Design review of a minibinder against Hydra PPOD2 peroxidase

This site on the short form of PPOD2 peroxidase from Hydra vulgaris asks a binder to cover two differently shaped surfaces at once. One is a helix rich in leucine, methionine and phenylalanine, with charged residues at either end. The other is a group of strands and loops that presents both nonpolar side chains and polar backbone. A 63-residue minibinder has to fit them together while accommodating the charges around them. All complexes described here are computed models, and the binding outcomes are predictions drawn from them, not measurements.

Target sequence: MKFKAKMKLCILFMMVTSLFAKEKRATLVHKVAIKALVNGLFVCAEKAGKQSLRANRAQIGPWETFEISFSDSQTLTLKSFANGKFVCAEKNGQFPLIANRDQAGPWETFTIVPNKEGVALKSHANGKFVTAENAGKSYLIANRDNADIWERFVIIYL

Starting binder sequence: QLTNREQFIQLYFQIFVNGAAMSREAKERVLKKMRKVVKDSSSDDREDLEKILRMLEEEIAEQ

Modelled complex:
């Protein structure tokens, strides 16, 4: 049953990815807010994106709004409305996430993975899951091998 | 403006990515929009979009 369900999900991902190949446009974009499951707070690009991301806001404003762009069924980038910059897993993901890049490379690219009651985000910088460290009291950083409650997010389309 | 394929993909992501935050009623409204997009799609796409939509509906039903 679990193996069959996982195989169905993989097929679904492949079929959706093939739609991207048929579509001439390279990416699809949408406006979102991101809520950390661990504390129910919205991810904020602090100080208009000049500080690292932290899940500490109860309301959605420009600093809590991101443009999510999918290039296939699971591959995405996030651009902050605070400053128009891509969210980066600085120094191969060794530093907290910060919206400071004009262009998107591997450090700005994530794989989205379904994960109980939400999604997890795996950074292409180092293959680690983004965590809301210290139950969301610290900055977001891609440093976890597994996706538990601190690594789960609810992405809300706006 | 978005093509039918692009509209379908965006609605798919809304369910897949945002579904945990959605009521059953909200999910049904999105699925209804997706069914209309499939119905309005070209014959070249309709079979593939219909299959994807069915798999998505099955995934939701298993939650």
């Amino acid at each position: 049953m679990k193996f069959k369900a996982k195989m169905k999900l993989c097929i679904l991902f492949m079929m959706v990815t093939s739609l991207f190949a048929k579509e001439k446009r390279a990416t699809l974009v949408h406006k979102v807010a991101i809520k950390a499951l661990v504390n129910g707070l919205f991810v904020c690009a602090e100080k208009a994106g000049k500080q690292s991301l932290r899940a500490n806001r109860a309301q959605i404003g420009p600093w809590e709004t991101f443009e999510i762009s999918f290039s296939d069924s699971q591959t995405l980038t996030l651009k902050s409305f605070a400053n128009g910059k891509f969210v980066c897993a600085e120094k191969n993901g060794q530093f907290p996430l910060i919206a400071n890049r004009d262009q998107a490379g591997p450090w700005e690219t994530f794989t989205i993975v379904p994960n109980k009651e939400g999604v997890a985000l795996k950074s292409h910088a180092n293959g680690k899951f983004v965590t809301a460290e210290n139950a969301g009291k610290s900055y977001l950083i891609a440093n976890r091998d597994n996706a538990d409650i601190w690594e789960r997010f609810v992405i809300i389309y706006l | 403006q978005l093509t039918n394929r692009e509209q379908f993909i965006q609605l798919y992501f809304q369910i897949f990515v945002n579904g945990a935050a959605m009521s059953r009623e909200a999910k049904e409204r999105v699925l209804k929009k997706m069914r209309k997009v499939v119905k309005d799609s070209s014959s070249d796409d309709r079979e593939d979009l219909e299959k994807i939509l069915r798999m998505l509906e099955e995934e939701i039903a298993e939650q």

In the starting model, the binder's first helix reaches across both surfaces and its third helix lies along the target helix. Each design edits the incumbent, meaning the best binder so far, which is initially the starting sequence. Edits always refer to binder positions.

The first design makes Glu62→Asp at the end of the third helix, where the glutamate forms a salt bridge with target Lys8. With the incumbent as the baseline, predicted affinity stays about level, and the edit is not kept. The shorter aspartate holds no steady contact, and binder Gln10 loses its hydrogen bond to the backbone of target Val29. Neither interaction seems to contribute much.

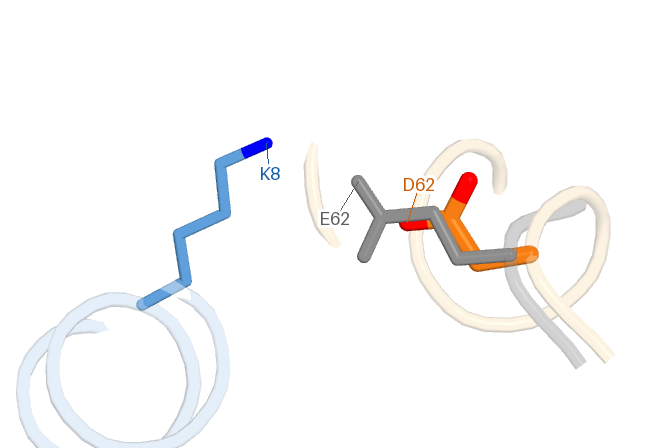
Glu62→Asp near target Lys8, with the old side chain in gray, the new one in orange and the target in blue. Throughout, dashed lines are the polar contacts of just the one model drawn; a bond that most other predictions lack is treated as absent in the text.

Thr3→Ser changes a residue in the binder's opening loop that hydrogen bonds to target Glu23. The modeled grip neither tightens nor loosens appreciably, so the incumbent stands. Serine makes the same bond with its own hydroxyl, which suggests that the threonine methyl adds little. Elsewhere, binder Asp45 gains a salt bridge to target Lys22, while binder Gln10 again loses its hydrogen bond.

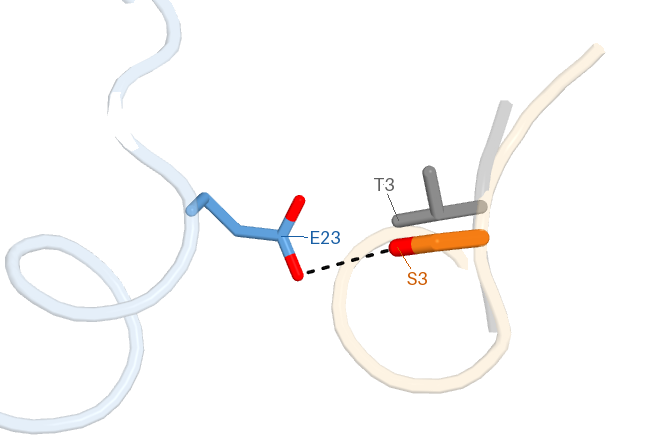
Thr3→Ser beside target Glu23.

Phe16→Leu replaces a ring on the first helix that rests against target Phe13 and Pro114. According to the prediction, this variant binds about as well as the incumbent, and phenylalanine stays. Leucine reaches only the proline, and the bridge from binder Asp45 to target Lys22 appears again. A smaller nonpolar group is apparently adequate here.

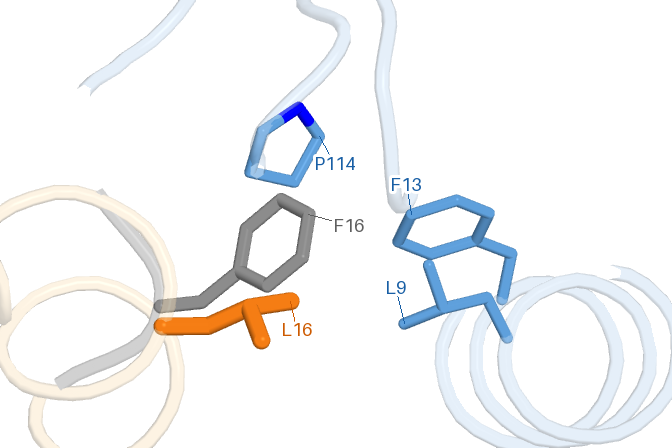
Phe16→Leu with target Leu9, Phe13 and Pro114.

Glu6→Arg reverses a charge on the first helix. The glutamate pairs with target Arg25 and touches target Leu28, but also sits against the like charge of target Glu23. Predicted affinity remains near baseline, and the edit is dropped. Arginine only grazes target Glu23 and Arg25, so any relief from repulsion may be offset by the lost salt bridge and packing.

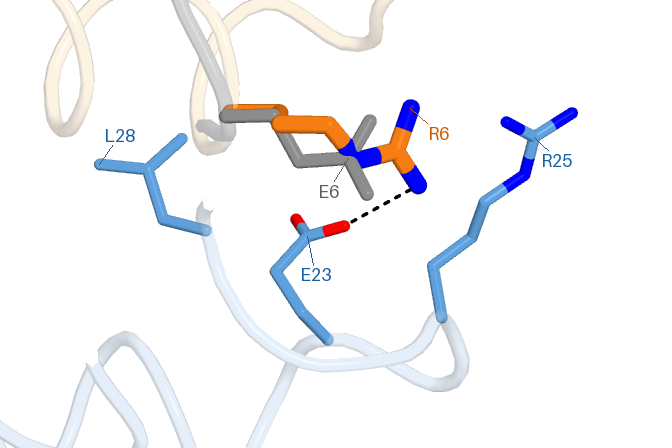
Glu6→Arg among target Glu23, Arg25 and Leu28.

Gln1→Leu/Arg5→Pro alters the start of the chain. The glutamine only brushes target Arg25, whereas the arginine, in the first helix, forms a salt bridge with target Glu23 and a hydrogen bond to the backbone of target Lys22. The predicted grip loosens sharply, and both edits are discarded. No reliable bound arrangement emerges. Proline is the likelier cause, since it removes the arginine's interactions and lacks the amide hydrogen used in helical bonding, but the edits are not tested separately.

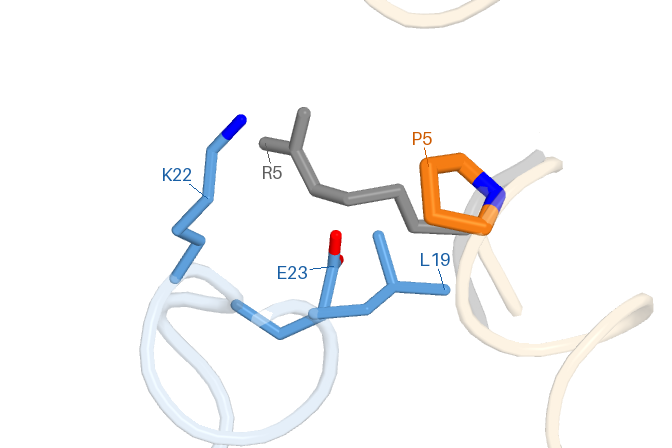
Arg5→Pro with target Leu19, Lys22 and Glu23.

Phe13→Arg changes the middle of the first helix, where the binder's ring lies against target Phe20, Phe70 and Ser73. The variant is predicted to bind far worse than the incumbent and is rejected. The model cannot place it on the target with confidence. A plausible reason is the cost of burying a charge between aromatic side chains, away from water.

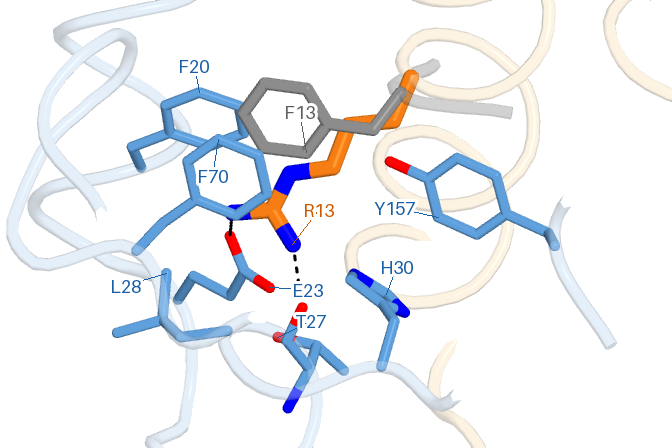
Binder Phe13→Arg with surrounding target residues, including Phe20, Leu28, Phe70 and Tyr157.

Asn18→Trp enlarges a first-helix residue that only skims target Ile155, Ile156 and Tyr157. Computed affinity holds near the incumbent's, so asparagine remains. The indole lies against target His30, Phe70, Ile155 and Tyr157, but binder Glu6, Gln10 and Gln14 each give up an interaction. The bulky ring seems to redistribute contact without improving the overall fit.

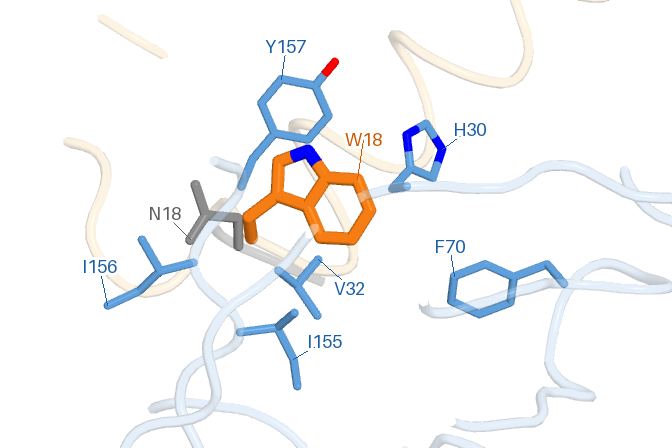
Asn18→Trp with nearby target residues, including His30, Phe70, Ile155 and Tyr157.

Phe13→Leu returns to the binder ring that meets target Phe20, Phe70 and Ser73. The modeled grip tightens, and this design becomes the incumbent. Leucine retains only target Phe70, so the contacts alone do not explain the gain. Taken with the arginine result, it suggests a position that needs a nonpolar group and accommodates a compact one more easily than a rigid ring.

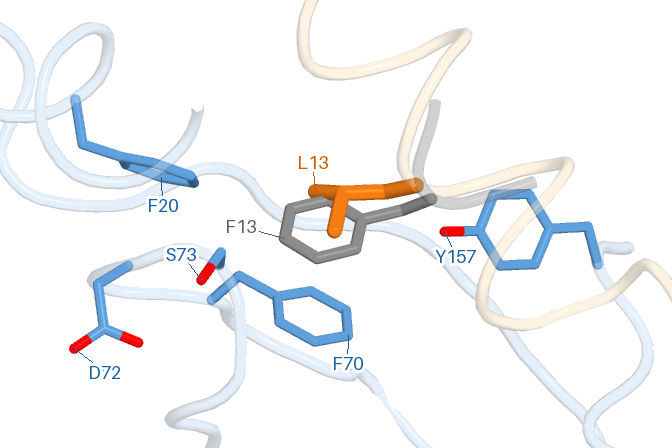
Binder Phe13→Leu with target Phe20, Phe70, Asp72, Ser73 and Tyr157.

Thr3→Ser is now made alongside binder Leu13, with the threonine still hydrogen bonded to target Glu23. The prediction has it binding much like the incumbent, and it is not adopted. Serine again preserves the bond, and binder Phe16 picks up target Leu9. The two hydroxyl side chains look interchangeable in both backgrounds.

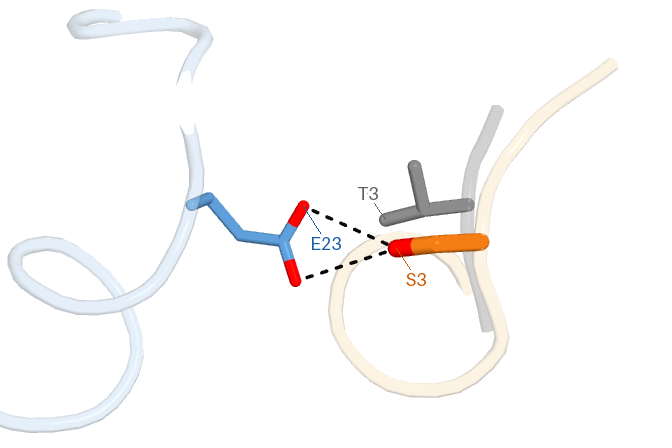
Thr3→Ser and target Glu23.

Asp48→Gly removes a third-helix side chain that forms a salt bridge with target Lys22. Expected affinity stays around baseline, leaving the incumbent in place. Glycine makes only glancing contact with target Met15. The bridge may be worth little, as is common for charge pairs that compete with water.

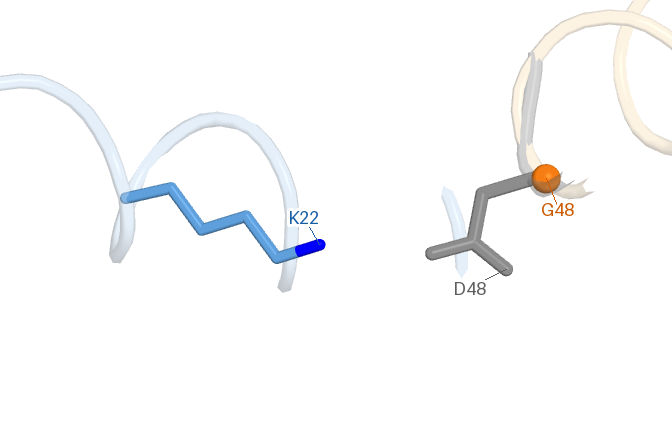
Asp48→Gly near target Lys22.

Tyr12→Leu replaces a first-helix ring that sits on Leu12 and Val16 of the target helix. The computed grip loosens greatly, and tyrosine is retained. No dependable complex is available to inspect. Although leucine suits a nonpolar surface chemically, it may lack the reach or the broad face needed to cover this one.

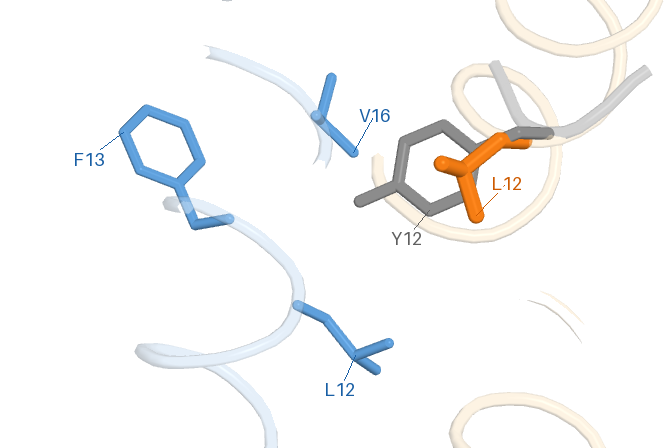
Binder Tyr12→Leu with target Leu12, Phe13 and Val16.

Glu6→Leu takes the charge off the residue lying among target Glu23, Arg25 and Leu28. According to the prediction, the variant binds better than the incumbent, and the edit is carried forward with binder Leu13. The new leucine nestles against target Glu23, Ala26 and Leu28, while binder Thr3, Ile9 and Leu13 gain packing on target Glu23, Val16 and Leu28, respectively. Arginine also removes the repulsion but brings no gain, so nonpolar packing is probably the difference.

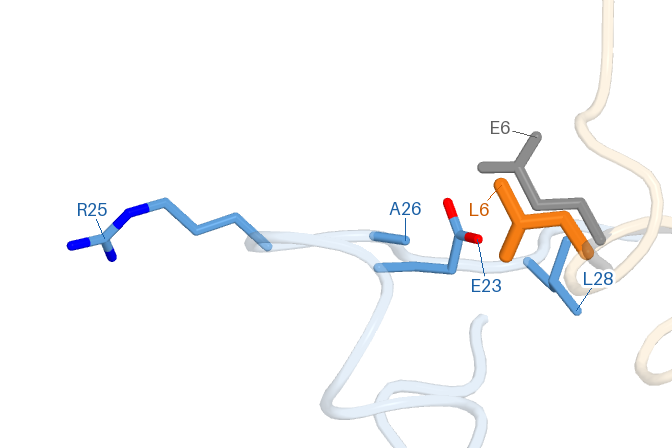
Glu6→Leu among target Glu23, Arg25, Ala26 and Leu28.

Tyr12→Met puts a flexible chain in place of the ring on target Leu12 and Val16. Relative to the incumbent, the edit lowers predicted affinity by a wide margin and is rejected. Methionine touches the same residues, but binder Leu13 loses target Leu28 and binder Phe16 loses target Pro114. New contacts from binder Gln10 and Asn18 evidently do not compensate. The leucine and methionine results together suggest that the tyrosine's shape helps seat the whole helix.

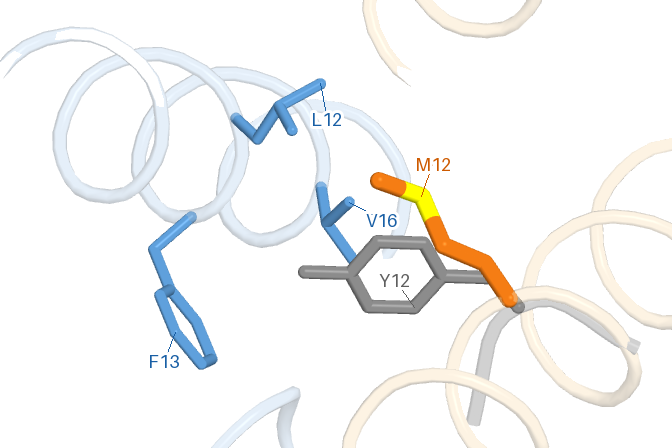
Binder Tyr12→Met with target Leu12, Phe13 and Val16.

Gln14→Val changes a first-helix residue that leans on target Tyr157. The predicted grip loosens, so glutamine stays. Valine touches the same tyrosine, leaving the loss unexplained by contacts. Its branching near the backbone may suit the helix less well.

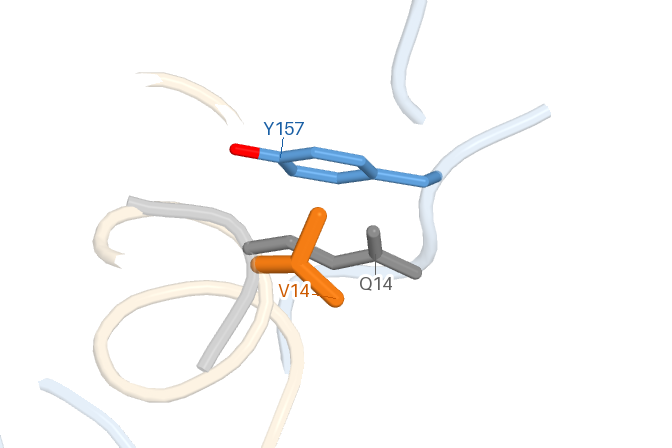
Gln14→Val beside target Tyr157.

Asn18→Ser/Glu59→His edits the first and third helices together. In the incumbent, the asparagine touches target Tyr157 and hydrogen bonds to its backbone, while the glutamate lies against target Leu9. The variant is predicted to bind better, and both edits join the incumbent. Serine bonds to the backbones of target Ile155 and Tyr157, and histidine spans target Leu9 and Pro114, although binder Ile9 and Phe16 lose some packing. A short hydroxyl may fit the strand better, and histidine may suit nonpolar neighbors better than a carboxylate does, but neither edit can be credited alone.

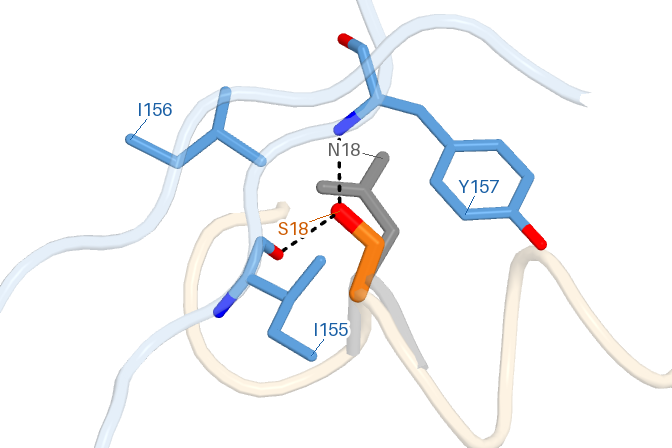
Asn18→Ser with target Ile155, Ile156 and Tyr157.

Lys51→Glu reverses the charge of a third-helix residue resting on target Met15. Computed affinity is essentially at baseline, and lysine is kept. Glutamate rests on the same methionine, which suggests that the contact uses the carbon portion of either side chain and is indifferent to its tip.

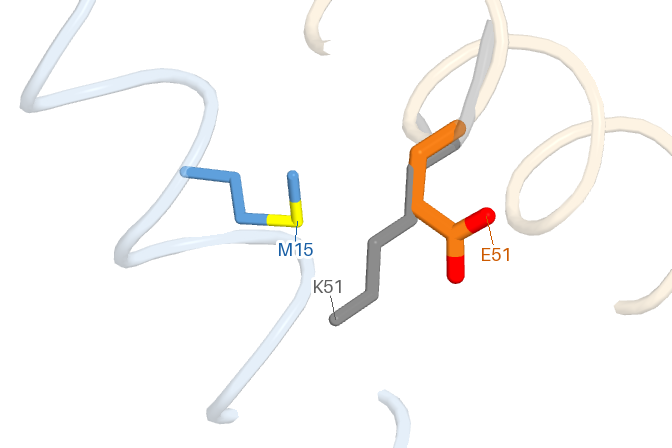
Lys51→Glu beside target Met15.

Glu58→Lys reverses another third-helix charge, this one paired with target Lys8. The modeled grip is neither clearly tighter nor looser, so the incumbent continues. Like charges now sit close together, and binder Gln10 gains contact with target Leu28. Flexible lysines with access to water can probably tolerate each other at little cost.

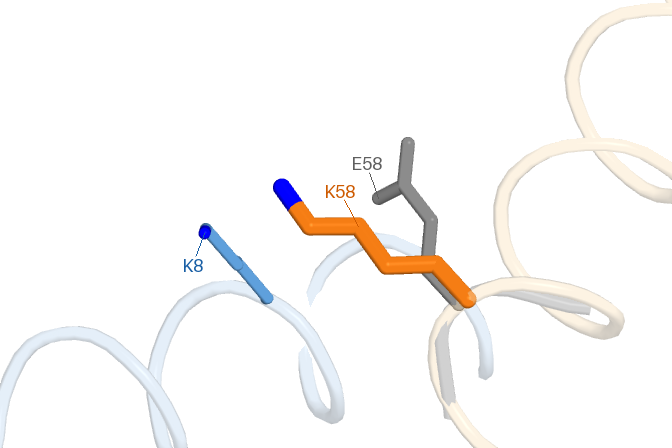
Glu58→Lys near target Lys8.

Asp48→Thr revisits the aspartate that pairs with target Lys22. According to the prediction, this variant binds better than the incumbent and replaces it. Threonine scarcely reaches target Met15, while binder Leu2 and Gln10 settle onto target Leu28 and binder Phe8 leaves target Leu19. The local contacts do not account for the gain, and glycine loses the same bridge without benefit in an earlier background. Threonine may subtly shift how the binder sits.

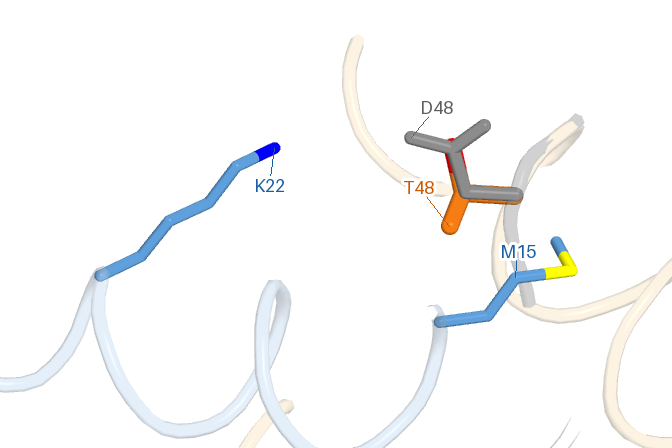
Asp48→Thr with target Met15 and Lys22.

Val17→Leu lengthens a first-helix side chain enclosed by target Phe70, Ile112, Ile155 and Tyr157. Against the incumbent, the edit lowers predicted affinity and is not kept. Leucine holds the same partners except the tyrosine and adds a backbone hydrogen bond with target Ile155. However, binder Ser18 also stops packing against target Tyr157, and binder Leu13 loses target Leu28. Despite some new contacts elsewhere, the extra bulk probably nudges the helix out of its better fit.

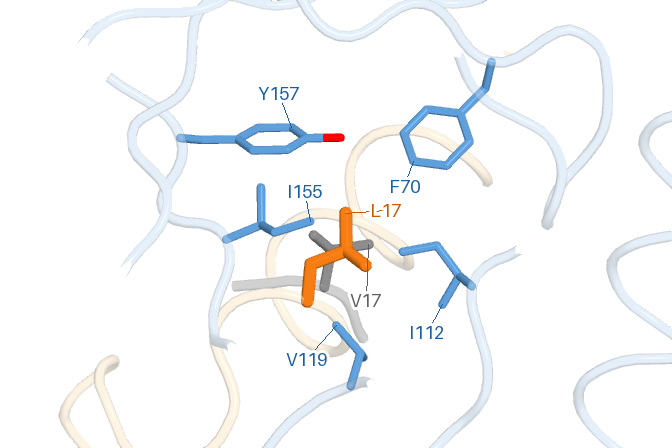
Val17→Leu among target Phe70, Ile112, Val119, Ile155 and Tyr157.

The best design overall carries Glu6→Leu/Phe13→Leu/Asn18→Ser/Asp48→Thr/Glu59→His. It is predicted to bind far better than the starting binder, and its interface is modeled with confidence.

Final binder sequence: QLTNRLQFIQLYLQIFVSGAAMSREAKERVLKKMRKVVKDSSSDDRETLEKILRMLEEHIAEQ

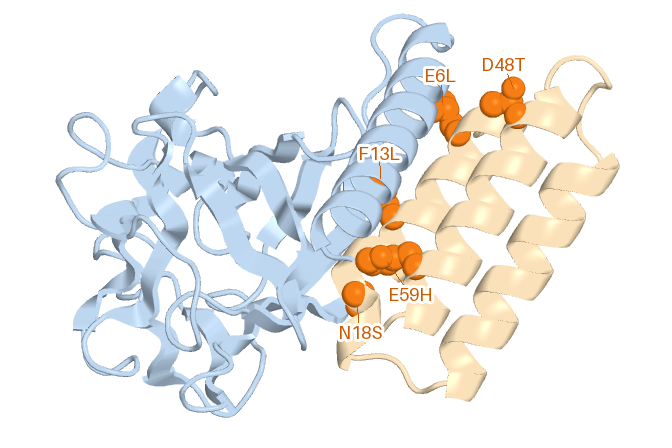
The whole final complex, with the target in pale blue, the binder in pale orange and the side chains that differ from the start as orange spheres.

The predictions favor a binder whose first helix presents a carefully sized nonpolar face. That means leucine at position 6 against target Ala26 and Leu28, tyrosine at 12 on target Leu12 and Val16, leucine at 13 between target Leu28 and Phe70, and valine at 17 among the target strands. Binder Gln14 is preferred to valine, while position 16 accepts phenylalanine or leucine. Binder Ser18, which bonds to the target backbone, is favored together with binder His59. Binder Arg5 is worth retaining beside target Glu23, although the evidence comes from a paired edit, and either threonine or serine serves at position 3.

On the third helix, binder Leu49, Ile52 and Met55 cover the target helix in the model but remain untested, and threonine is favored at 48. The salt bridges from this helix to target Lys8 and Lys22 appear individually dispensable. The predictions argue against arginine at binder position 13, aliphatic replacements for the ring at 12, added bulk at 17 and, less certainly, proline at 5.